Researcher: The target is a zinc ribbon domain-containing protein, with this sequence: MGRLFEFGCEKCGYQAEVSGGEDAGYLIITQTMTCLNCERVVDVVVGESHPGSLGSDIDIVGRCPRCRGRQVVPWPQSRPCPKCGRRMNKLDTGQVCFWD

The starting binder is a nanobody, numbered sequentially along its chain: EVQLLESGGGEVQPGGSLRLSCAASGFTFSSYTMSWYRQAPGKQREWVSTIHSDGEIYYAESVKGRFTISRDNAKNTLYLQMSSLRAEDTAVYYCAKERTIGGSRDHPIVYIDYWGQGTLVTVKP

In silico complex, binder last:
């Protein structure tokens, strides 16, 4: 079961709801990445949780879920804001969103 | 149960136009990202275009400027207007419903729940 957290940039106000790293649901494995095309922090499908979970013809692995571009790079542990470059912090709401 | 039914395919001459439709039922259509994919004989299924629930639209580079995706949320219908068709556009075209994951529409994982049966578009050489 996957987990999502809110991260925010205190300087510019950008926010993203992502796992923050590698995560897995029932069917898919994701990695939090920066999309260089649309300047967002997103979770990108990087694999299947079990062989055959996604089927053979799905062209979604390695694509930004928003713009479908392949210009995605892993979000570094410094968690830079894609808009301004300052470190983003996990927000202390206590809220954890789960996903399958 | 989710159903996606494509229609509007057929034969067309190069430079011609076709409009594909996808009638959707079994889910709250307006809340979901919808996409078109296509599969030419002997090729992998490839992404064509996506329209998000907030109206943002994206196209594969090979169709940009020639294809227009749209949706009519009142009719639960997704459309693809194709113009300036070329032989390489010959394929079965599929409507696809994307899955929203998490508690927010703002976290769309690109994961296709459901596919339509497809509609064949043939562009004569």
């Amino acid at each position: 079961m996957g987990r999502l957290f809110e991260f925010g940039c205190e300087k510019c106000g950008y926010q993203a709801e992502v796992s923050g790293g590698e995560d897995a649901g029932y069917l898919i494995i994701t990695q939090t990445m920066t999309c260089l095309n649309c300047e967002r922090v997103v979770d990108v499908v990087v694999g299947e949780s079990h062989p055959g979970s996604l089927g053979s013809d799905i062209d979604i692995v390695g694509r930004c879920p928003r713009c479908r571009g392949r210009q995605v790079v892993p979000w570094p542990q410094s968690r830079p804001c894609p808009k301004c470059g300052r470190r983003m912090n996990k927000l202390d709401t206590g809220q954890v969103c789960f996903w399958d | 149960e989710v159903q996606l039914l494509e229609s509007g395919g057929g034969e067309v001459q190069p430079g011609g136009s076709l409009r594909l439709s996808c009638a959707a039922s079994g889910f709250t259509f307006s809340s979901y990202t919808m996409s078109w994919y296509r599969q030419a004989p002997g090729k992998q299924r490839e992404w064509v275009s996506t329209i998000h629930s907030d109206g943002e639209i994206y196209y594969a580079e090979s169709v940009k400027g020639r294809f227009t995706i749209s949706r009519d949320n009142a009719k639960n219908t997704l459309y693809l207007q194709m113009s300036s068709l070329r032989a390489e556009d010959t394929a079965v075209y599929y409507c696809a419903k994307e899955r929203t994951i998490g508690g927010s529409r703002d976290h769309p994982i690109v994961y296709i729940d459901y596919w339509g049966q497809g509609t064949l578009v043939t562009v004569k050489p």

Modeller: All the structures and effects on binding discussed here are computed, not measured in an experiment.

Researcher: The first trial is Y111I in the binder's CDR3, where the tyrosine rests against the target's I28 and L54. Briefly, what does it do to binding?

Modeller: It is predicted to improve it greatly. The isoleucine gives up both contacts and lies against the target's D57 instead. A compact, branched side chain may fit this spot more easily than a long aromatic one. Y111I becomes part of the parent sequence.

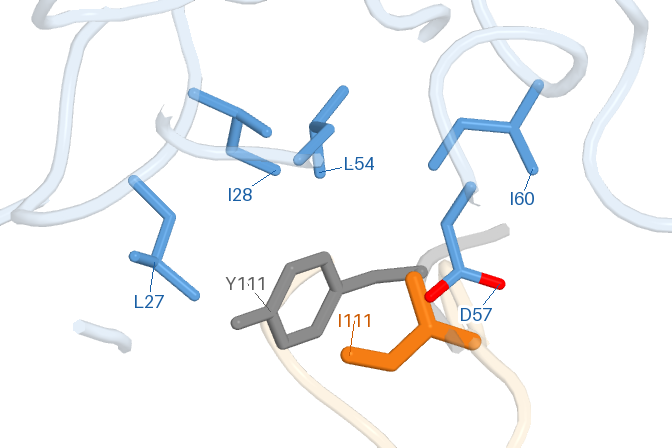
Y111I, with the old side chain in gray, the new one in orange, and target residues L27, I28, L54, D57 and I60 in blue. Each close-up shows one of several predicted models, with close polar atoms joined by dashes; the text follows the consensus of the predictions, so the two can differ.

Researcher: The binder's S104, also in CDR3, touches the target's E17. Verdict on S104M?

Modeller: Strongly detrimental, by prediction. The methionine only grazes the target's L4, and the binder shifts. Its I101 loses contact with target I28, its I109 loses target D43, and its R105 comes up against target R66, a like charge. The longer side chain probably cannot fit without displacing the loop, so serine stays.

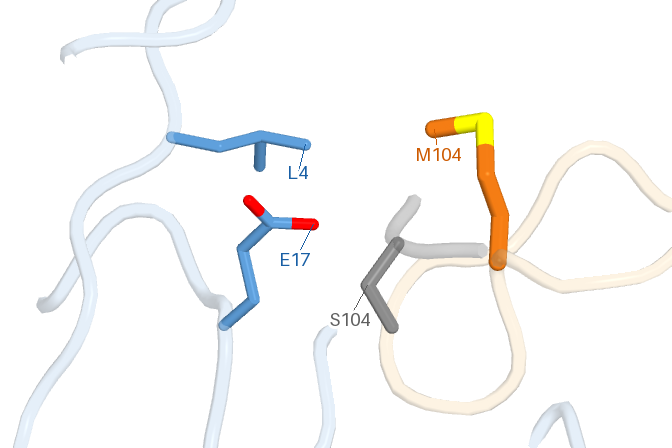
S104M beside target residues L4 and E17.

Researcher: In the same loop, I109 sits against the target's I28, D43 and V45. Tell me whether the I109F variant gains or loses affinity.

Modeller: It loses predicted affinity. The phenylalanine keeps those neighbours and also reaches the target's T30, V44, P65 and W99, so the contacts alone don't explain the loss. The ring may crowd the site, since touching more of a surface need not mean fitting it better. The parent sequence keeps I109.

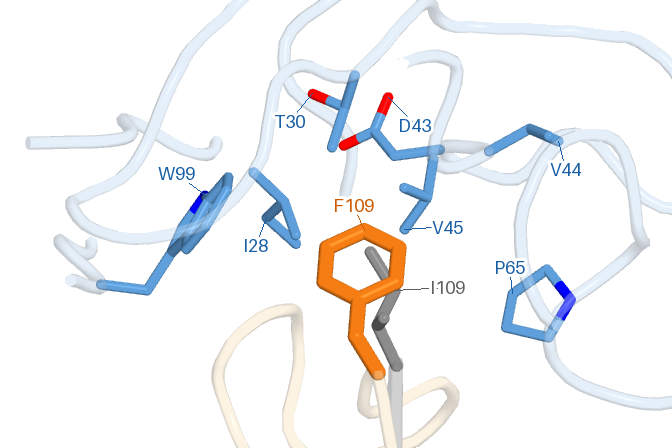
I109F among target residues I28, T30, D43, V44, V45, P65 and W99.

Researcher: G102 in CDR3 just brushes the target's W99. Is G102V good or bad for binding?

Modeller: Very bad in the prediction, and glycine stays. The variant has no reliable placement on the target, so there are no new contacts to interpret. Glycine allows tight approaches and backbone angles that valine resists, and the loop may need either.

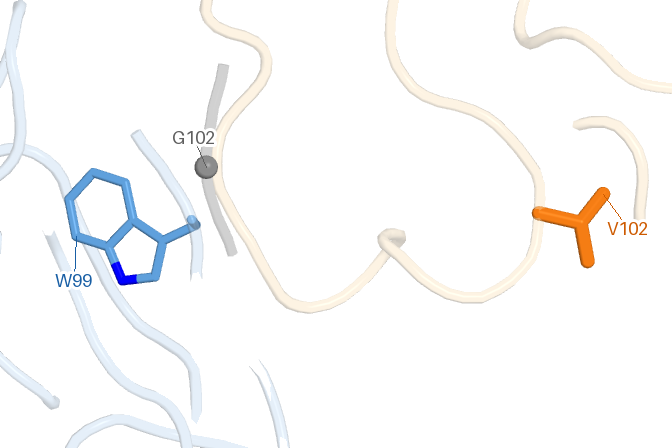
G102V laid onto the parent's pose, with target residue W99.

Researcher: In CDR2, H52 lies against the target's R66 and hydrogen-bonds to its backbone. In short, how does H52F affect binding?

Modeller: It improves predicted binding by a wide margin. The phenylalanine still lies against R66, though the hydrogen bond is gone. Aromatic faces pair well with arginine, and this less polar ring plausibly makes a better partner than histidine. H52F joins Y111I in the parent sequence.

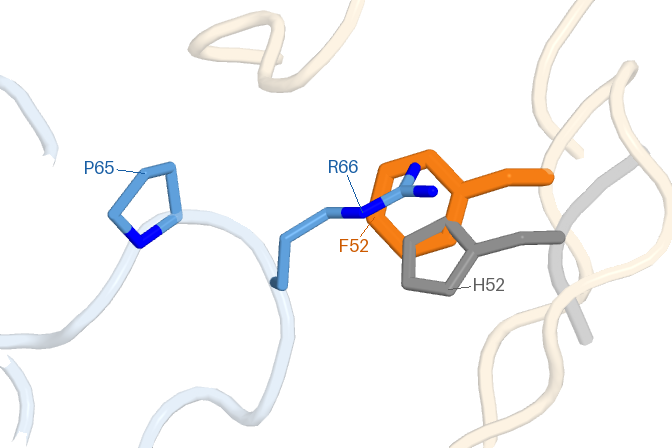
H52F beside target residues P65 and R66.

Researcher: Back in CDR3, I101 contacts the target's L27 and I28. What is the verdict on I101L?

Modeller: Detrimental, as modelled. Leucine touches the same pair, but the binder's framework residue R45 loses its hydrogen bonds to target S56 and its salt bridge to target D57. Moving the side chain's branch point outward may alter how the binder sits, with a cost elsewhere in the interface. I101 is retained.

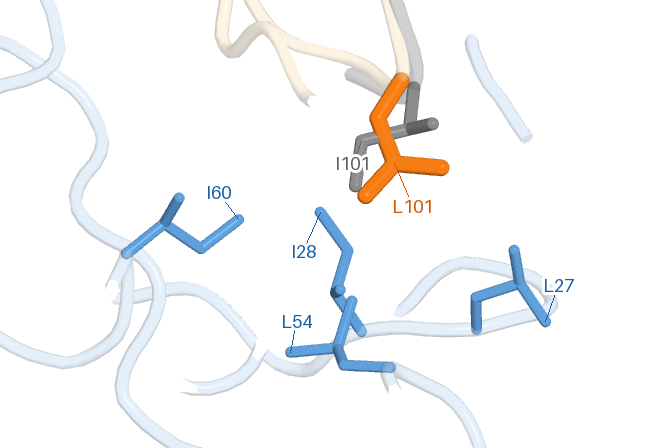
I101L with target residues L27, I28, L54 and I60.

Researcher: The binder's I111 rests on the target's D57. Does the I111L variant gain or lose affinity?

Modeller: It is predicted to lose a great deal. Leucine leaves D57 for the target's L54 and I60, and binder R45 loses its hydrogen bond to the backbone of target S56. Both leucine and the original tyrosine reach L54 and do much worse than isoleucine. That suggests shape, perhaps branching at the beta carbon next to the backbone, matters more than hydrophobicity alone. I111 stays.

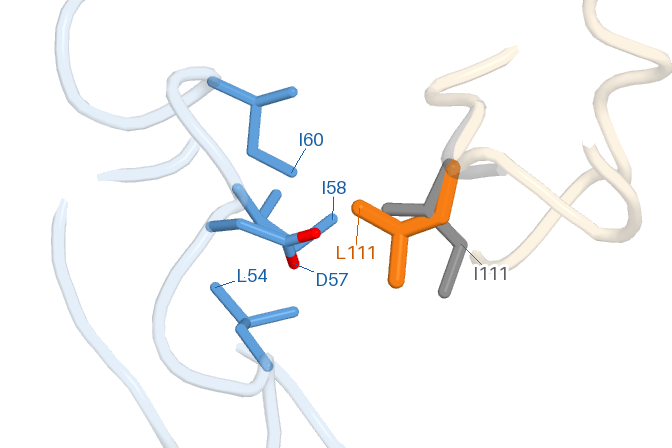
I111L with target residues L54, D57, I58 and I60.

Researcher: F52 in CDR2 leans on the target's R66. Good or bad for binding: F52M?

Modeller: Very bad, according to the prediction. Methionine finds no stable contact with the target. The binder's T50 and Y58 gain hydrogen bonds to target R68 and R66 respectively, but its R45 loses its polar links to target S56 and D57. A flexible chain seems a poor substitute for a flat ring against the arginine, and F52 remains.

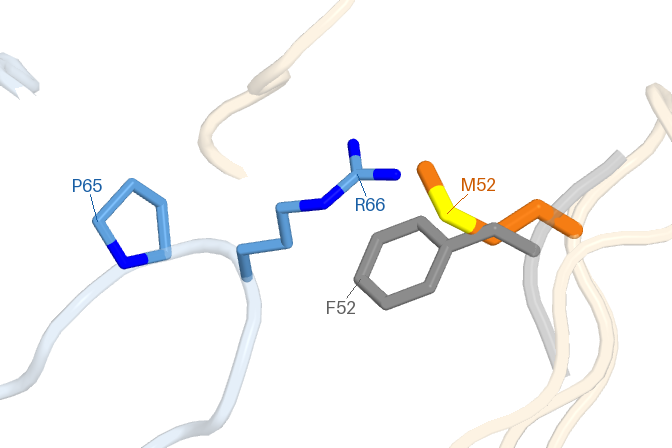
F52M near target residues P65 and R66.

Researcher: The binder's E56, in CDR2, forms salt bridges with the target's R40 and R66 and also lies along R66. Briefly, E56Y and binding?

Modeller: It impairs predicted binding. Tyrosine still touches R66, but both salt bridges disappear, as does the hydrogen bond from binder Y58 to target R40. The likely cost is the loss of a negative charge beside two arginines. The change is not kept.

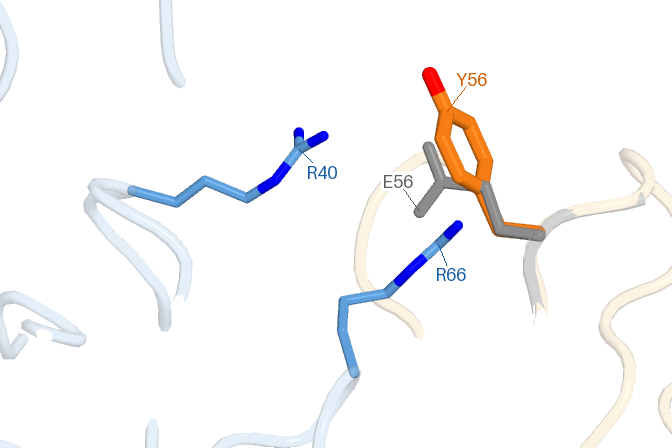
E56Y with target residues R40 and R66.

Researcher: And the verdict on E56W, which replaces that same arginine-bridging glutamate?

Modeller: Detrimental in the model. Tryptophan rests on target R66 without either salt bridge. Binder Y58 again loses its bond to target R40, and binder R45 loses its links to target D57 and the S56 backbone. With two aromatics falling short, this position appears to need charge more than surface, so E56 stays.

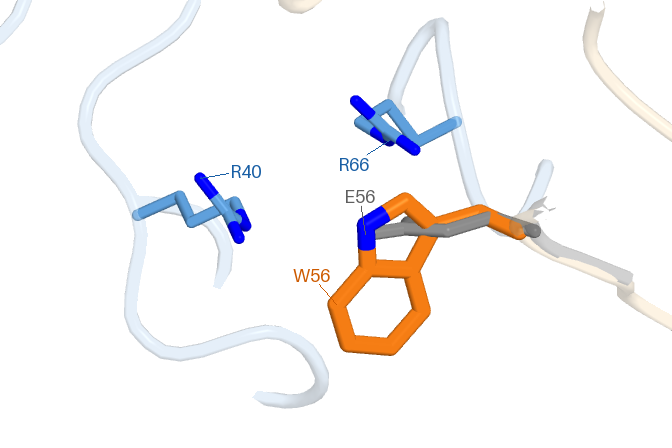
E56W with target residues R40 and R66.

Researcher: F52W changes the binder's ring that sits against target R66. Tell me whether that variant gains or loses affinity.

Modeller: Neither; predicted affinity is about unchanged. Tryptophan keeps the R66 contact and adds a hydrogen bond to its backbone, while binder I109 picks up target P65. A broad aromatic face probably does the same job in either residue, with no net benefit from the added bond. The parent sequence keeps F52.

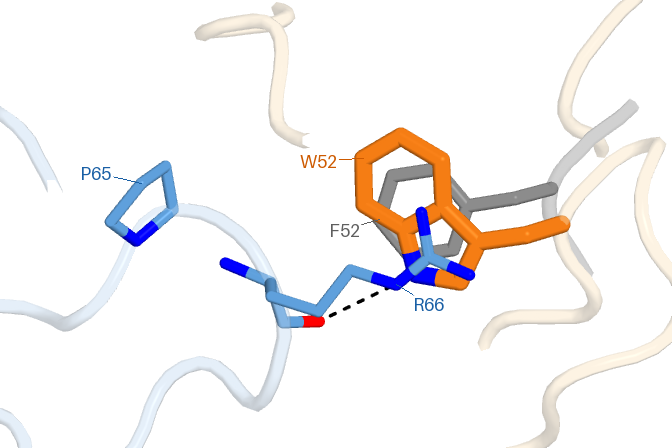
F52W beside target residues P65 and R66.

Researcher: G103 in CDR3 makes only glancing contact with the target's L4 and W99. Is G103I good or bad for binding?

Modeller: It is predicted to be very bad. No trustworthy bound arrangement emerges, so contacts can't supply the reason. As at the neighbouring glycine, a branched side chain may lack room or prevent the loop from turning. G103 is kept.

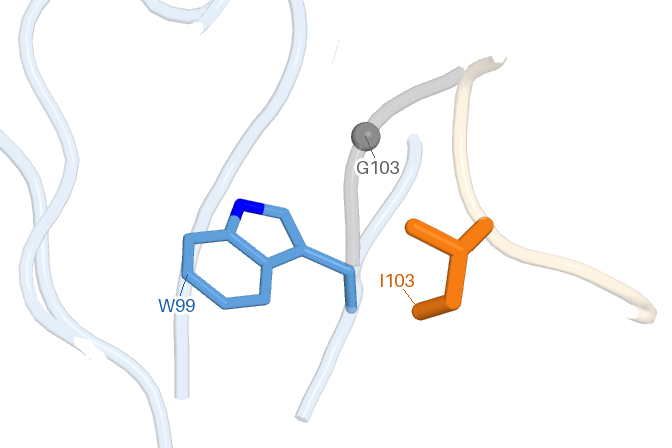
G103I laid onto the parent's pose, with target residue W99.

Researcher: F52Y adds a hydroxyl to the binder's ring on target R66. In brief, what happens to binding?

Modeller: It is severely impaired in the prediction. Tyrosine stays against R66 and hydrogen-bonds to the backbones of target P65 and R66, so the contacts don't account for the drop. Size alone is an unlikely cause, since tryptophan is tolerated. Perhaps a hydroxyl at the ring's tip is costly to strip of water, or forces an awkward angle. F52 stays.

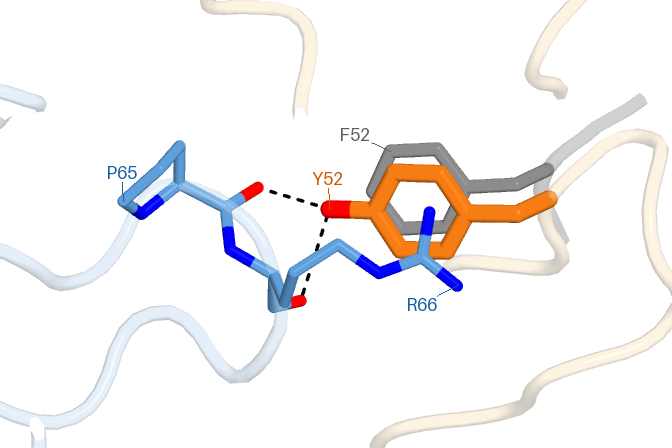
F52Y beside target residues P65 and R66.

Researcher: Y58 in CDR2 hydrogen-bonds to the target's R40 and lies over its R66 and C67. Verdict on Y58F?

Modeller: Neutral, as computed. Phenylalanine keeps the R66 and C67 contacts but cannot bond to R40, and binder R45 loses a hydrogen bond to target S56. The ring seems to matter more than the hydroxyl. This also suggests that the changes at binder E56 suffer more from their lost salt bridges than from losing the Y58 bond. The parent sequence keeps Y58.

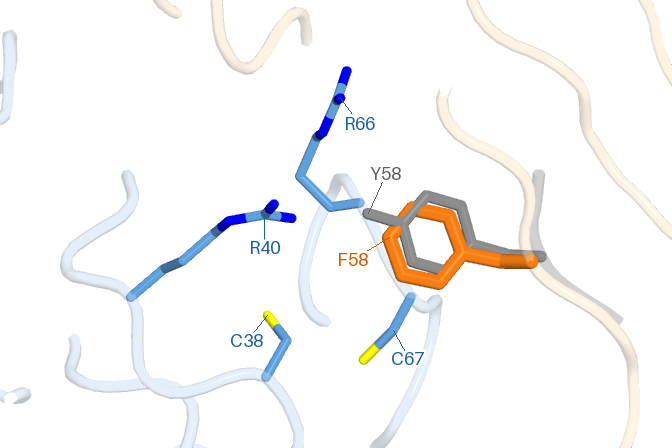
Y58F with target residues C38, R40, R66 and C67.

Researcher: I101V shortens the CDR3 side chain that touches the target's L27 and I28. Does the variant gain or lose affinity?

Modeller: Neither; expected affinity is about the same. Valine holds on to L27 but not I28, and binder I109 gains contact with target P65. Valine shares isoleucine's beta branch and leucine does not, so that shape may count for more than reach. I101 remains in the parent sequence.

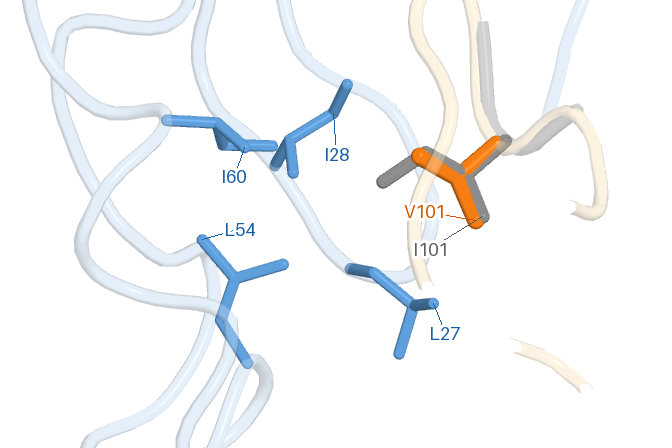
I101V with target residues L27, I28, L54 and I60.

Researcher: I101Y puts a ring at that same position against target L27 and I28. Good or bad for binding?

Modeller: Very bad, by prediction, and the change is dropped. The variant cannot be placed on the target with confidence, leaving the cause uncertain. Taken with leucine and valine, it suggests a site that suits a small beta-branched residue and has little room for a bulky ring.

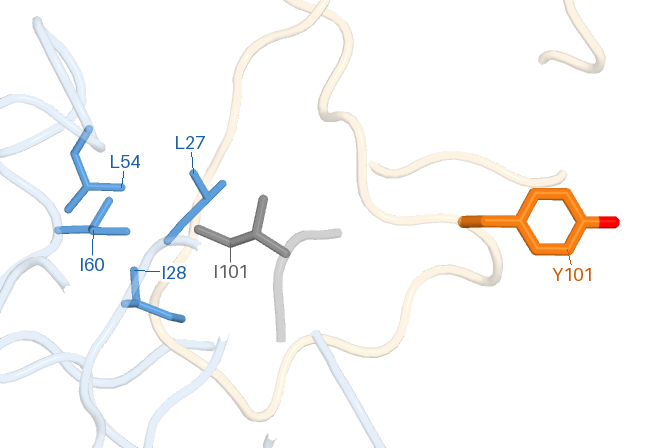
I101Y laid onto the parent's pose, with target residues L27, I28, L54 and I60.

Researcher: Which design comes out best overall?

Modeller: The one carrying Y111I and H52F. It is predicted to bind far better than the starting design, and its interface is modelled with confidence. Its sequence is: EVQLLESGGGEVQPGGSLRLSCAASGFTFSSYTMSWYRQAPGKQREWVSTIFSDGEIYYAESVKGRFTISRDNAKNTLYLQMSSLRAEDTAVYYCAKERTIGGSRDHPIVIIDYWGQGTLVTVKP

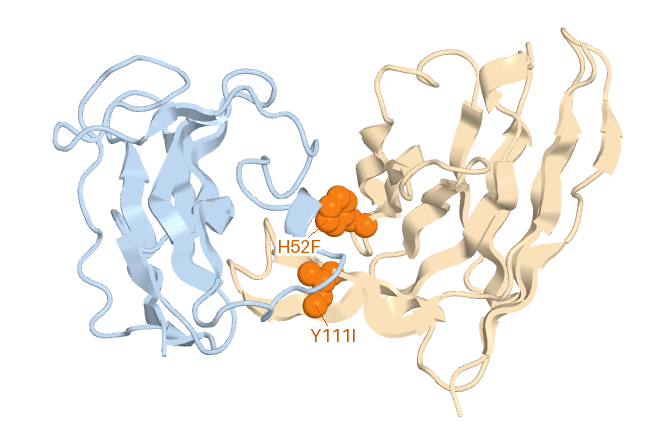
The whole final complex, with the target in pale blue, the binder in pale orange and the side chains that differ from the start as orange spheres.

Researcher: So what does this target want from a binder?

Modeller: The predictions favor acids and aromatic rings around the target's arginines. Target R66 meets the binder's F52 and Y58 and forms salt bridges with its D54 and E56, and E56 also pairs with target R40. Binder position 52 does best with phenylalanine or tryptophan, 58 accepts tyrosine or phenylalanine, and 56 prefers glutamate to either aromatic tried. In the model, the binder's Y37, W47 and E98 engage target R68, and its R45 holds target S56 and D57, though no trial changes those residues.

In the binder's CDR3, the predictions favor compact, beta-branched side chains: isoleucine or valine at 101 by target L27, isoleucine at 109 against target I28 and V45, and isoleucine at 111 against target D57. They also favor keeping the binder's G102, G103 and S104 small.

The binder changes they disfavor are added bulk at 102 to 104, aromatic rings at 101, 109 or 111, leucine at 101 or 111, and histidine, methionine or tyrosine at 52. Extra contacts or hydrogen bonds alone do not assure better predicted binding here; matching shape and charge appears to matter more.